Scientist: The surface our nanobody covers on the Pedobacter hemerythrin-like domain-containing protein is almost entirely helical, mixing leucines and other nonpolar residues with glutamines, glutamates and lysines.

The target sequence is: MTTTIEDNALHTELQELYLITKQWSADLKFISDETDILKKLTHQPLEPEIKEKHAVLFNTLEQQHSKLKLQVVHLLKKLAPLTYEPIKEIKLSLIEEHQLLKREMEEIMLAFHATKNKLLTHIPGK

The starting nanobody, numbered sequentially rather than by an antibody scheme, is: QVQLQESGGGLVQPGGSLRLSCAASGTDFRLLVLGWYRQAPGKERELVASISSSGITNYAESVEGRFTISRDNVKNTLYLQMNSLKPEDTAMYYCRDFLEDSWGQGTQVTVSS

The predicted pose of the binder on its target:
């Protein structure tokens, strides 16, 4: 019977999922802070079409961020108690939720970088 | 670089429906932030709807409830479903990619009895 070895492996896996999810919370805070800085750096009189482009890019990034922040907080609340309690298995639905959020975190990081690069290129109207 | 091509415009009676399409090529469509604009004769071009890479949508007040923007990341195509069309919706409609500043050539929508 290898229950103690399996319990250690399960707790190690849960701890890794938990720590990764905590890092995502920090990544989202980084994105929020950088977005606020970008808003300040791009706050100036602009042609209406450029101003509208900036608003679209900021609004979509911020809405994506808000949605994802709630999902990360929800997953943290699920994971935290499992790191300290006796466990027999990790549910597949929890693994699938974590994998989904991983993909969404990668997507928002790409969207953030694309938005930042575009906004820092101050190209007046076309 | 992104290339965009609109289609689906035409003549329709008030109260009718049209579905516009915008085929995209030249980049990873999934990452694009996309929108539909329109320009009526003698007026400035205006944003009608936008959709983010994650599917978050926003609409101009004048079309909310009547128009629906959507994207198909398998077919690399942006759509605008236009219902309950009014004569004031008559315009040239353009799709736009906000990240690469690409525009399509436009498709004409005419709402007339």
């Amino acid at each position: 019977m290898t229950t103690t070895i399996e319990d250690n492996a399960l707790h190690t896996e849960l701890q890794e999922l938990y720590l990764i999810t905590k890092q995502w919370s920090a990544d989202l805070k980084f994105i929020s802070d950088e977005t606020d800085i970008l808003k300040k750096l791009t706050h100036q009189p602009l042609e209406p079409e450029i101003k509208e482009k900036h608003a679209v890019l900021f609004n979509t990034l911020e809405q994506q961020h808000s949605k994802l922040k709630l999902q990360v907080v929800h997953l943290l609340k699920k994971l935290a108690p499992l790191t300290y309690e006796p466990i027999k298995e990790i549910k597949l639905s929890l693994i699938e939720e974590h994998q989904l959020l991983k993909r969404e975190m990668e997507e928002i990081m790409l969207a953030f970088h694309a938005t930042k690069n575009k906004l820092l290129t101050h190209i007046p109207g076309k | 670089q992104v290339q965009l091509q609109e289609s689906g415009g035409g003549l329709v009676q008030p109260g009718g429906s049209l579905r516009l399409s915008c085929a995209a090529s030249g980049t990873d469509f999934r990452l694009l932030v996309l929108g539909w604009y329109r320009q009526a004769p003698g007026k400035e071009r205006e944003l009608v709807a936008s959709i983010s890479s994650s599917g978050i949508t926003n609409y101009a007040e004048s079309v909310e409830g009547r128009f629906t923007i959507s994207r198909d990341n398998v077919k690399n195509t942006l759509y605008l479903q236009m219902n309950s069309l009014k004569p004031e919706d008559t315009a040239m409609y353009y799709c736009r990619d906000f990240l690469e500043d690409s525009w399509g050539q436009g498709t004409q929508v005419t709402v007339s009895s």

How do they meet?

Colleague: All three binding loops, CDR1 to CDR3, touch the target, helped by the framework. However plausible, the structures and binding effects here are computed, not measured.

Scientist: What's the binding verdict on Ser54Leu in the nanobody?

Colleague: Favorable: stronger predicted binding. In CDR2, Ser54 rests against only the target's Gln64, while leucine also reaches Leu68, Glu104 and Glu107, probably burying more surface. Nearby binder residues gain contacts too, and this mutant becomes the current lead.

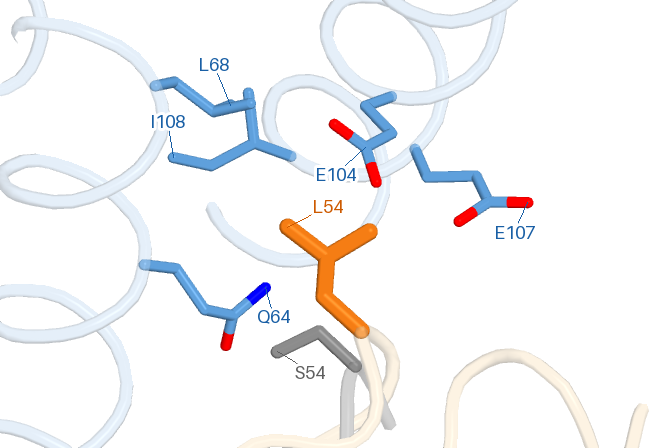
Ser54Leu, with the old side chain gray, the new one orange, and target residues Gln64, Leu68, Glu104, Glu107 and Ile108 blue. These views use one predicted model apiece and draw its polar contacts as dashes; the discussion ignores those that don't recur across predictions.

Scientist: Does Leu99Val reduce the binder's hold on the target?

Colleague: Yes, the predicted hold is reduced. Leu99 in CDR3 touches the target's Leu57 and Ala114, and its backbone hydrogen-bonds to Lys118. Valine keeps only the Ala114 contact, apparently lacking the reach.

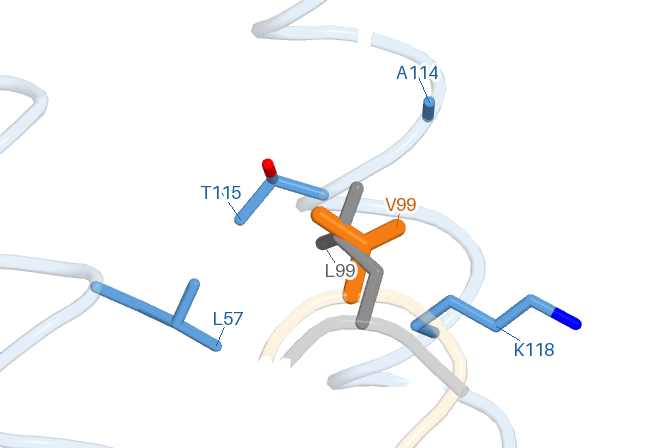
Leu99Val beside target Leu57, Ala114, Thr115 and Lys118.

Scientist: How does Val33Ala alter recognition of the target?

Colleague: Predicted recognition worsens sharply. Val33 in CDR1 sits against the target's Leu57 and Thr60. The mutant cannot be placed reliably, but removing two methyl groups may leave a gap there.

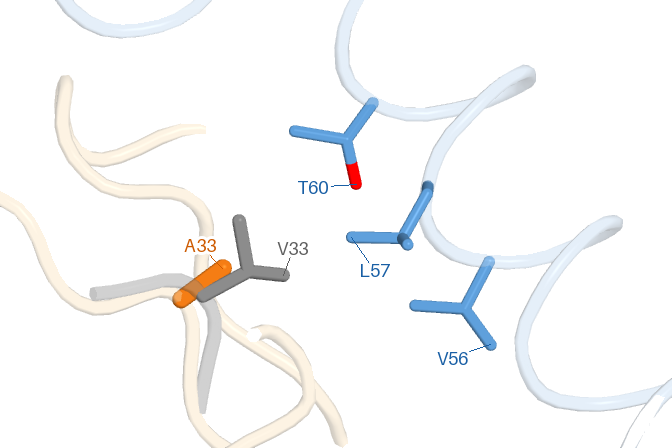
Val33Ala overlaid on the lead's pose, with target Val56, Leu57 and Thr60.

Scientist: Describe the change in predicted affinity from Leu31Phe.

Colleague: Predicted affinity falls. Both side chains meet the target's Leu110 from CDR1, so the contacts don't explain the loss.

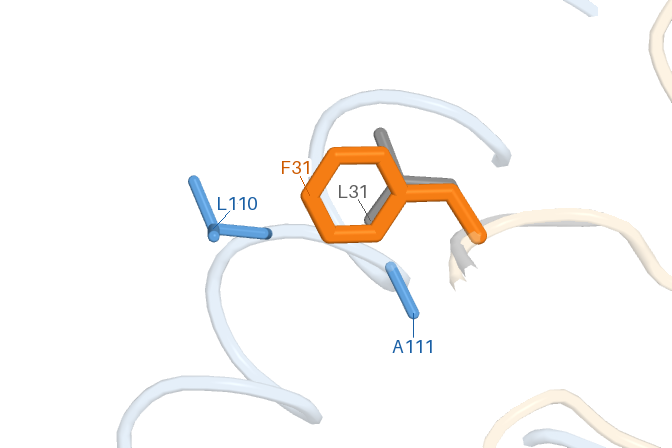
Leu31Phe beside target Leu110 and Ala111.

Scientist: True or false: the Phe98Ala mutant binds less tightly than the current lead.

Colleague: True, it is predicted to bind far less tightly. Phe98 in CDR3 lies across the target's Lys53, Val56 and Leu57. No dependable pose emerges with alanine, which presumably covers too little of that patch.

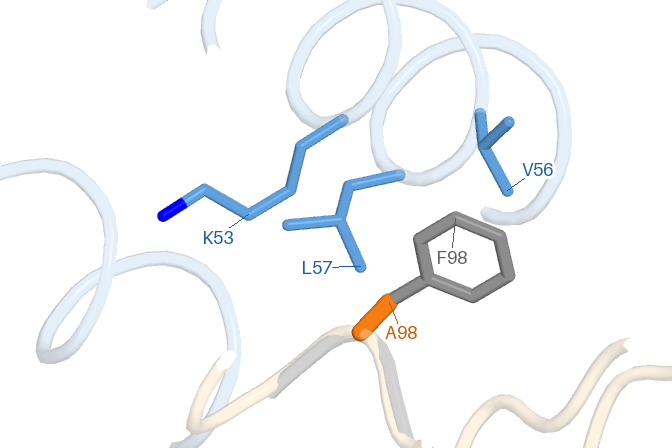
Phe98Ala overlaid on the lead's pose, with target Lys53, Val56 and Leu57.

Scientist: What is the net effect of Leu31Met+Asp101Ser?

Colleague: A large net loss in predicted binding. In the lead, Leu31 touches the target's Leu110, and Asp101 in CDR3 forms salt bridges with its Lys53 and Lys118. Losing that charge pairing could hurt, but the mutant's placement is uncertain and neither substitution can be blamed alone.

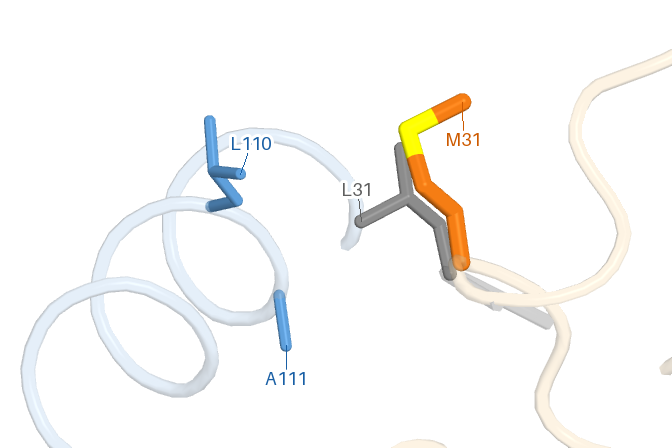
Leu31Met overlaid on the lead's pose, with target Leu110 and Ala111.

Scientist: What's the verdict on Ser50Tyr+Phe98Met?

Colleague: Unfavorable: much weaker predicted binding, with no trustworthy pose. Ser50 in CDR2 only grazes the target's Val56, which the binder's Phe98 also contacts. Tyrosine might crowd that spot, or methionine might replace the ring poorly; the effects can't be separated.

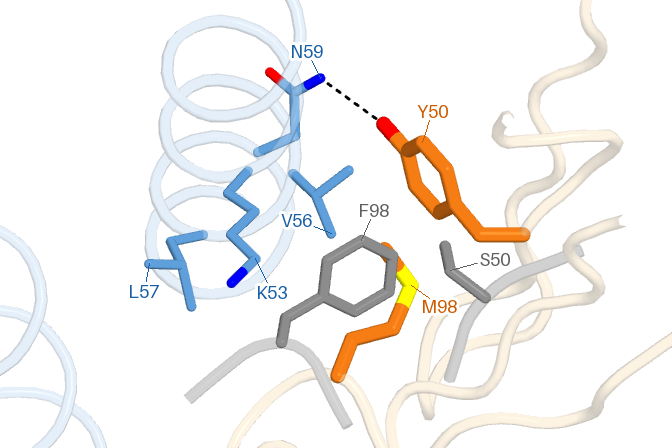
Ser50Tyr+Phe98Met near target Lys53, Val56, Leu57 and Asn59.

Scientist: Does Ile56Ser loosen the binder's hold?

Colleague: Yes, the modelled hold is looser. Ile56 in CDR2 spans the target's Gln63, Gln64 and Lys67, whereas serine reaches only Gln63. Those polar residues have carbon stems that probably suit a nonpolar neighbor. Elsewhere, the binder's Val33, Leu99 and Asp101 lose contacts, and its Arg96 sits near the target's Lys53, another positive charge.

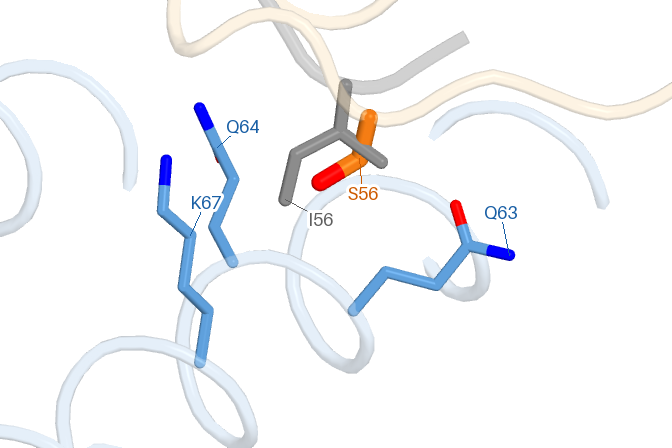
Ile56Ser beside target Gln63, Gln64 and Lys67.

Scientist: How does Ser52Leu+Leu99Tyr alter recognition?

Colleague: Recognition is predicted to worsen greatly. Ser52 in CDR2 lies against the target's Thr60 and Gln64, while the binder's Leu99 meets Leu57 and Ala114. Both substitutions add bulk, so either might clash, though no reliable structure shows it.

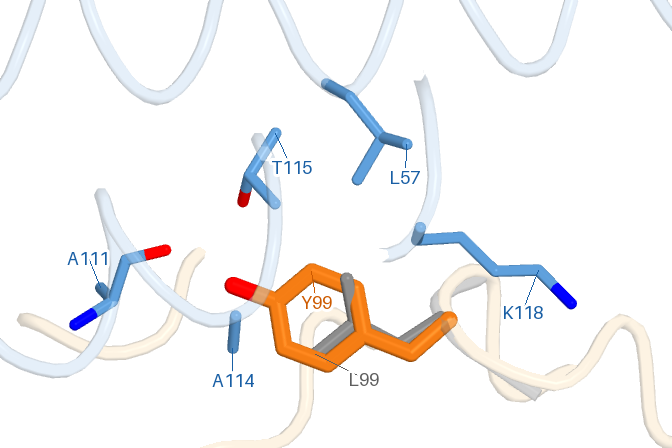
Leu99Tyr overlaid on the lead's pose, with target Leu57, Ala114 and Lys118.

Scientist: Describe what Phe98Trp does to affinity.

Colleague: Predicted affinity falls steeply, and the pose is unresolved. Tryptophan is still aromatic, but its double ring may be too large for phenylalanine's place against the target's Lys53, Val56 and Leu57.

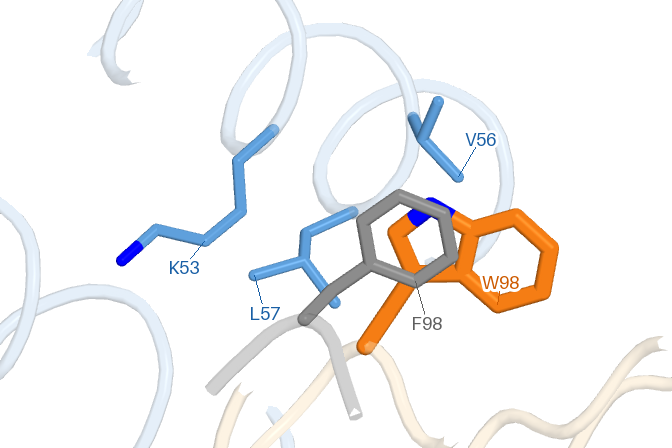
Phe98Trp beside target Lys53, Val56 and Leu57.

Scientist: True or false: Leu99Asp binds less tightly than the current lead.

Colleague: True, and by a wide predicted margin. Its contacts are uncertain, but putting a charge where leucine met the target's nonpolar Leu57 and Ala114 is probably costly, even with Lys118 nearby.

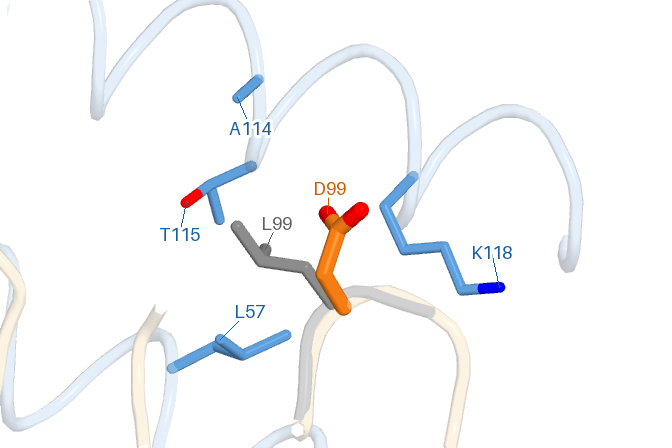
Leu99Asp overlaid on the lead's pose, with target Leu57, Ala114 and Lys118.

Scientist: What is the net effect of Asn58Ile?

Colleague: A large loss in computed binding, with no convincing pose. Asn58 in CDR2 hydrogen-bonds to the target's Gln63. Isoleucine's side chain cannot, which suggests that this polar contact matters.

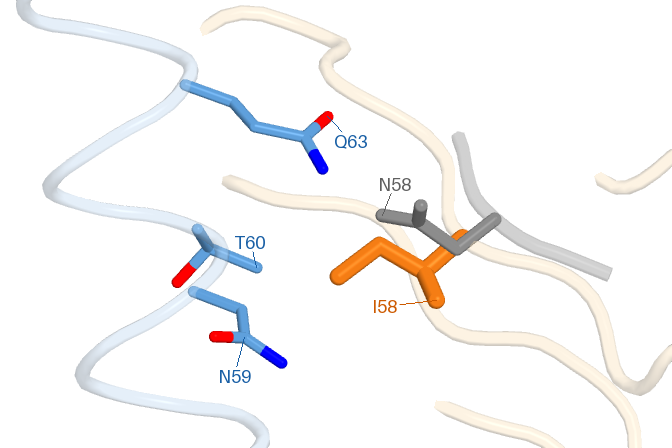
Asn58Ile beside target Asn59, Thr60 and Gln63.

Scientist: What's the binding verdict on Phe98Ser?

Colleague: Unfavorable: binding is expected to be far weaker. The mutant has no clear placement, and small, polar serine seems unable to replace the ring's packing against the target's Lys53, Val56 and Leu57.

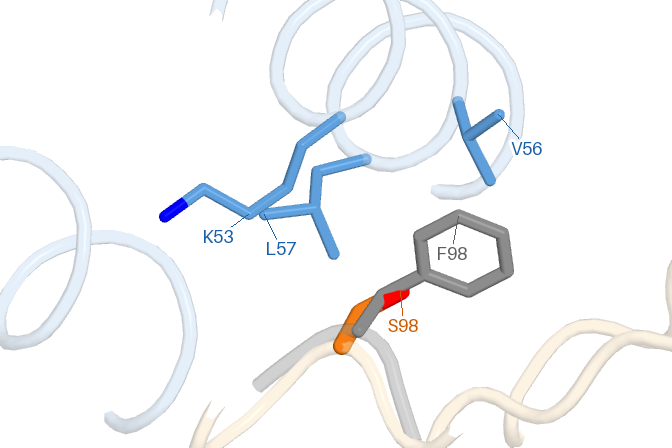
Phe98Ser overlaid on the lead's pose, with target Lys53, Val56 and Leu57.

Scientist: Does Phe98Tyr reduce the hold?

Colleague: Yes, the predicted hold is greatly reduced. Tyrosine adds only a hydroxyl, which may lack room or a hydrogen-bond partner beside the target's Val56 and Leu57. Without a reliable pose, that remains an inference.

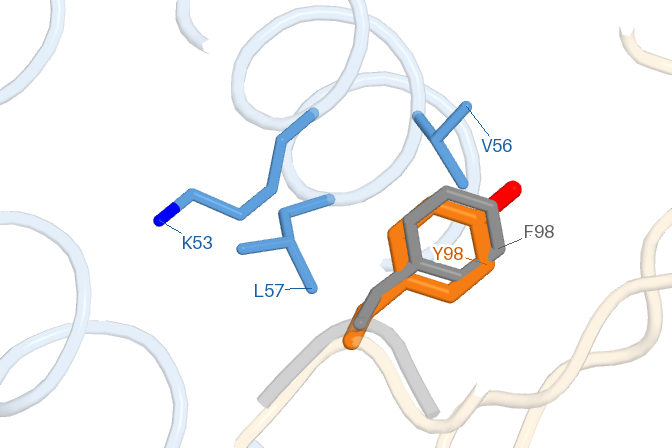
Phe98Tyr beside target Lys53, Val56 and Leu57.

Scientist: How does Ile56Ala change recognition?

Colleague: Modelled recognition worsens. Like serine, alanine keeps the target's Gln63 but loses Gln64 and Lys67, and the binder's Leu99 and Asp101 again shed contacts. Since alanine is nonpolar, lost reach is the likelier shared cause.

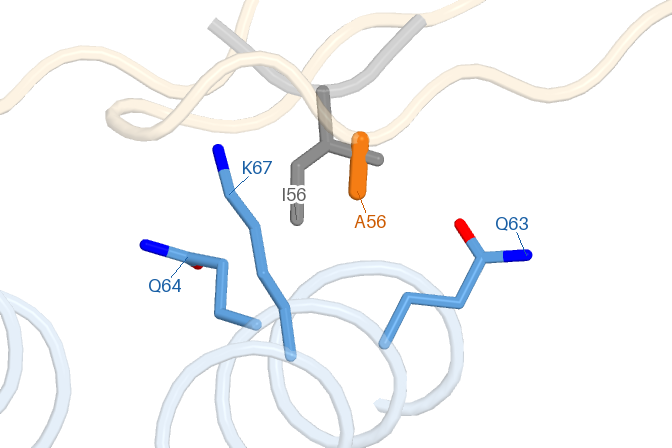
Ile56Ala beside target Gln63, Gln64 and Lys67.

Scientist: Describe the affinity change from Ser52Gly.

Colleague: Predicted affinity rises sharply. Serine rested against the target's Thr60 and Gln64, which glycine only brushes. However, the backbones of the binder's Ser53 and Leu54 now hydrogen-bond to Gln64, and Leu54 reaches the target's Ile108. Glycine's small size or flexibility probably lets CDR2 settle closer. This mutant, retaining Ser54Leu, becomes the current lead.

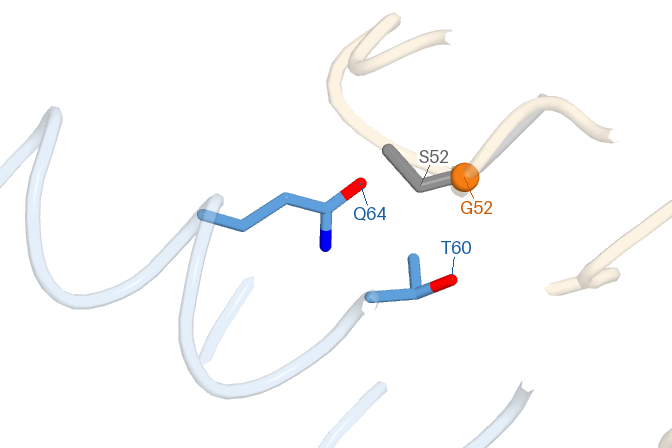
Ser52Gly beside target Thr60 and Gln64.

Scientist: True or false: Arg96Pro+Phe98Leu binds less tightly than the current lead.

Colleague: False; it is predicted to bind more tightly, and both substitutions are kept. Arg96 in CDR3 only skimmed the target's Glu49, Glu52 and Lys53. Proline nestles against Lys53 and may relieve charge repulsion. Leucine at binder position 98 keeps the Lys53 and Leu57 contacts but gives up Val56.

Elsewhere, the binder's Leu31 gains target Ala111, its Val33 gains Leu61, and its Arg45 forms a salt bridge with Glu49. In exchange, its Leu99 loses Ala114 and the backbone bond to Lys118, and its Asp101 loses the bridge to Lys53. Neither substitution can take the credit alone.

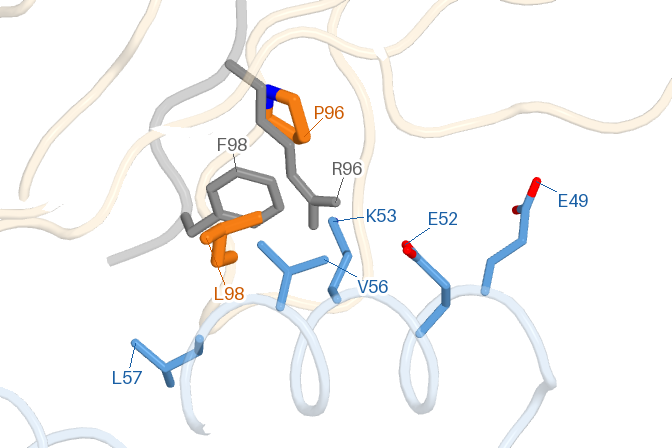
Arg96Pro+Phe98Leu near target Glu49, Glu52, Lys53, Val56 and Leu57.

Scientist: Which design is best overall?

Colleague: Ser52Gly+Ser54Leu+Arg96Pro+Phe98Leu, which has a confidently modelled interface and far better predicted binding than the start.

Its sequence is: QVQLQESGGGLVQPGGSLRLSCAASGTDFRLLVLGWYRQAPGKERELVASIGSLGITNYAESVEGRFTISRDNVKNTLYLQMNSLKPEDTAMYYCPDLLEDSWGQGTQVTVSS

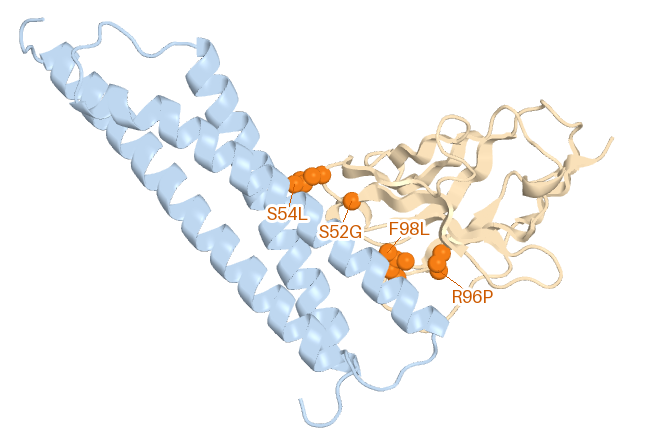
The final complex, with the target pale blue, the binder pale orange, and side chains that differ from the start as orange spheres.

Scientist: So what does this target want from a binder?

Colleague: The predictions favor medium-sized nonpolar side chains around the target's Leu57, supplied by the binder's Val33, Leu98 and Leu99, with its Leu31 against target Leu110 and Ala111. Position 98 accepts phenylalanine, or leucine alongside Pro96.

In CDR2, they favor glycine at 52, leucine at 54 reaching target Leu68 and Ile108, isoleucine at 56 along Gln64 and Lys67, and asparagine at 58 bonding to Gln63. Polar contacts complete the final model: binder Arg30 and Arg45 pair with target Glu107 and Glu49, binder Asp97 and Glu100 pair with target Lys118, and binder Tyr37 hydrogen-bonds to target Glu52, though no substitution tests these.

The predictions disfavor shortening binder positions 33, 56 or 99, charging 99 with aspartate, and placing phenylalanine at 31 or isoleucine at 58. At 98, they disfavor both very small side chains and rings larger than phenylalanine's.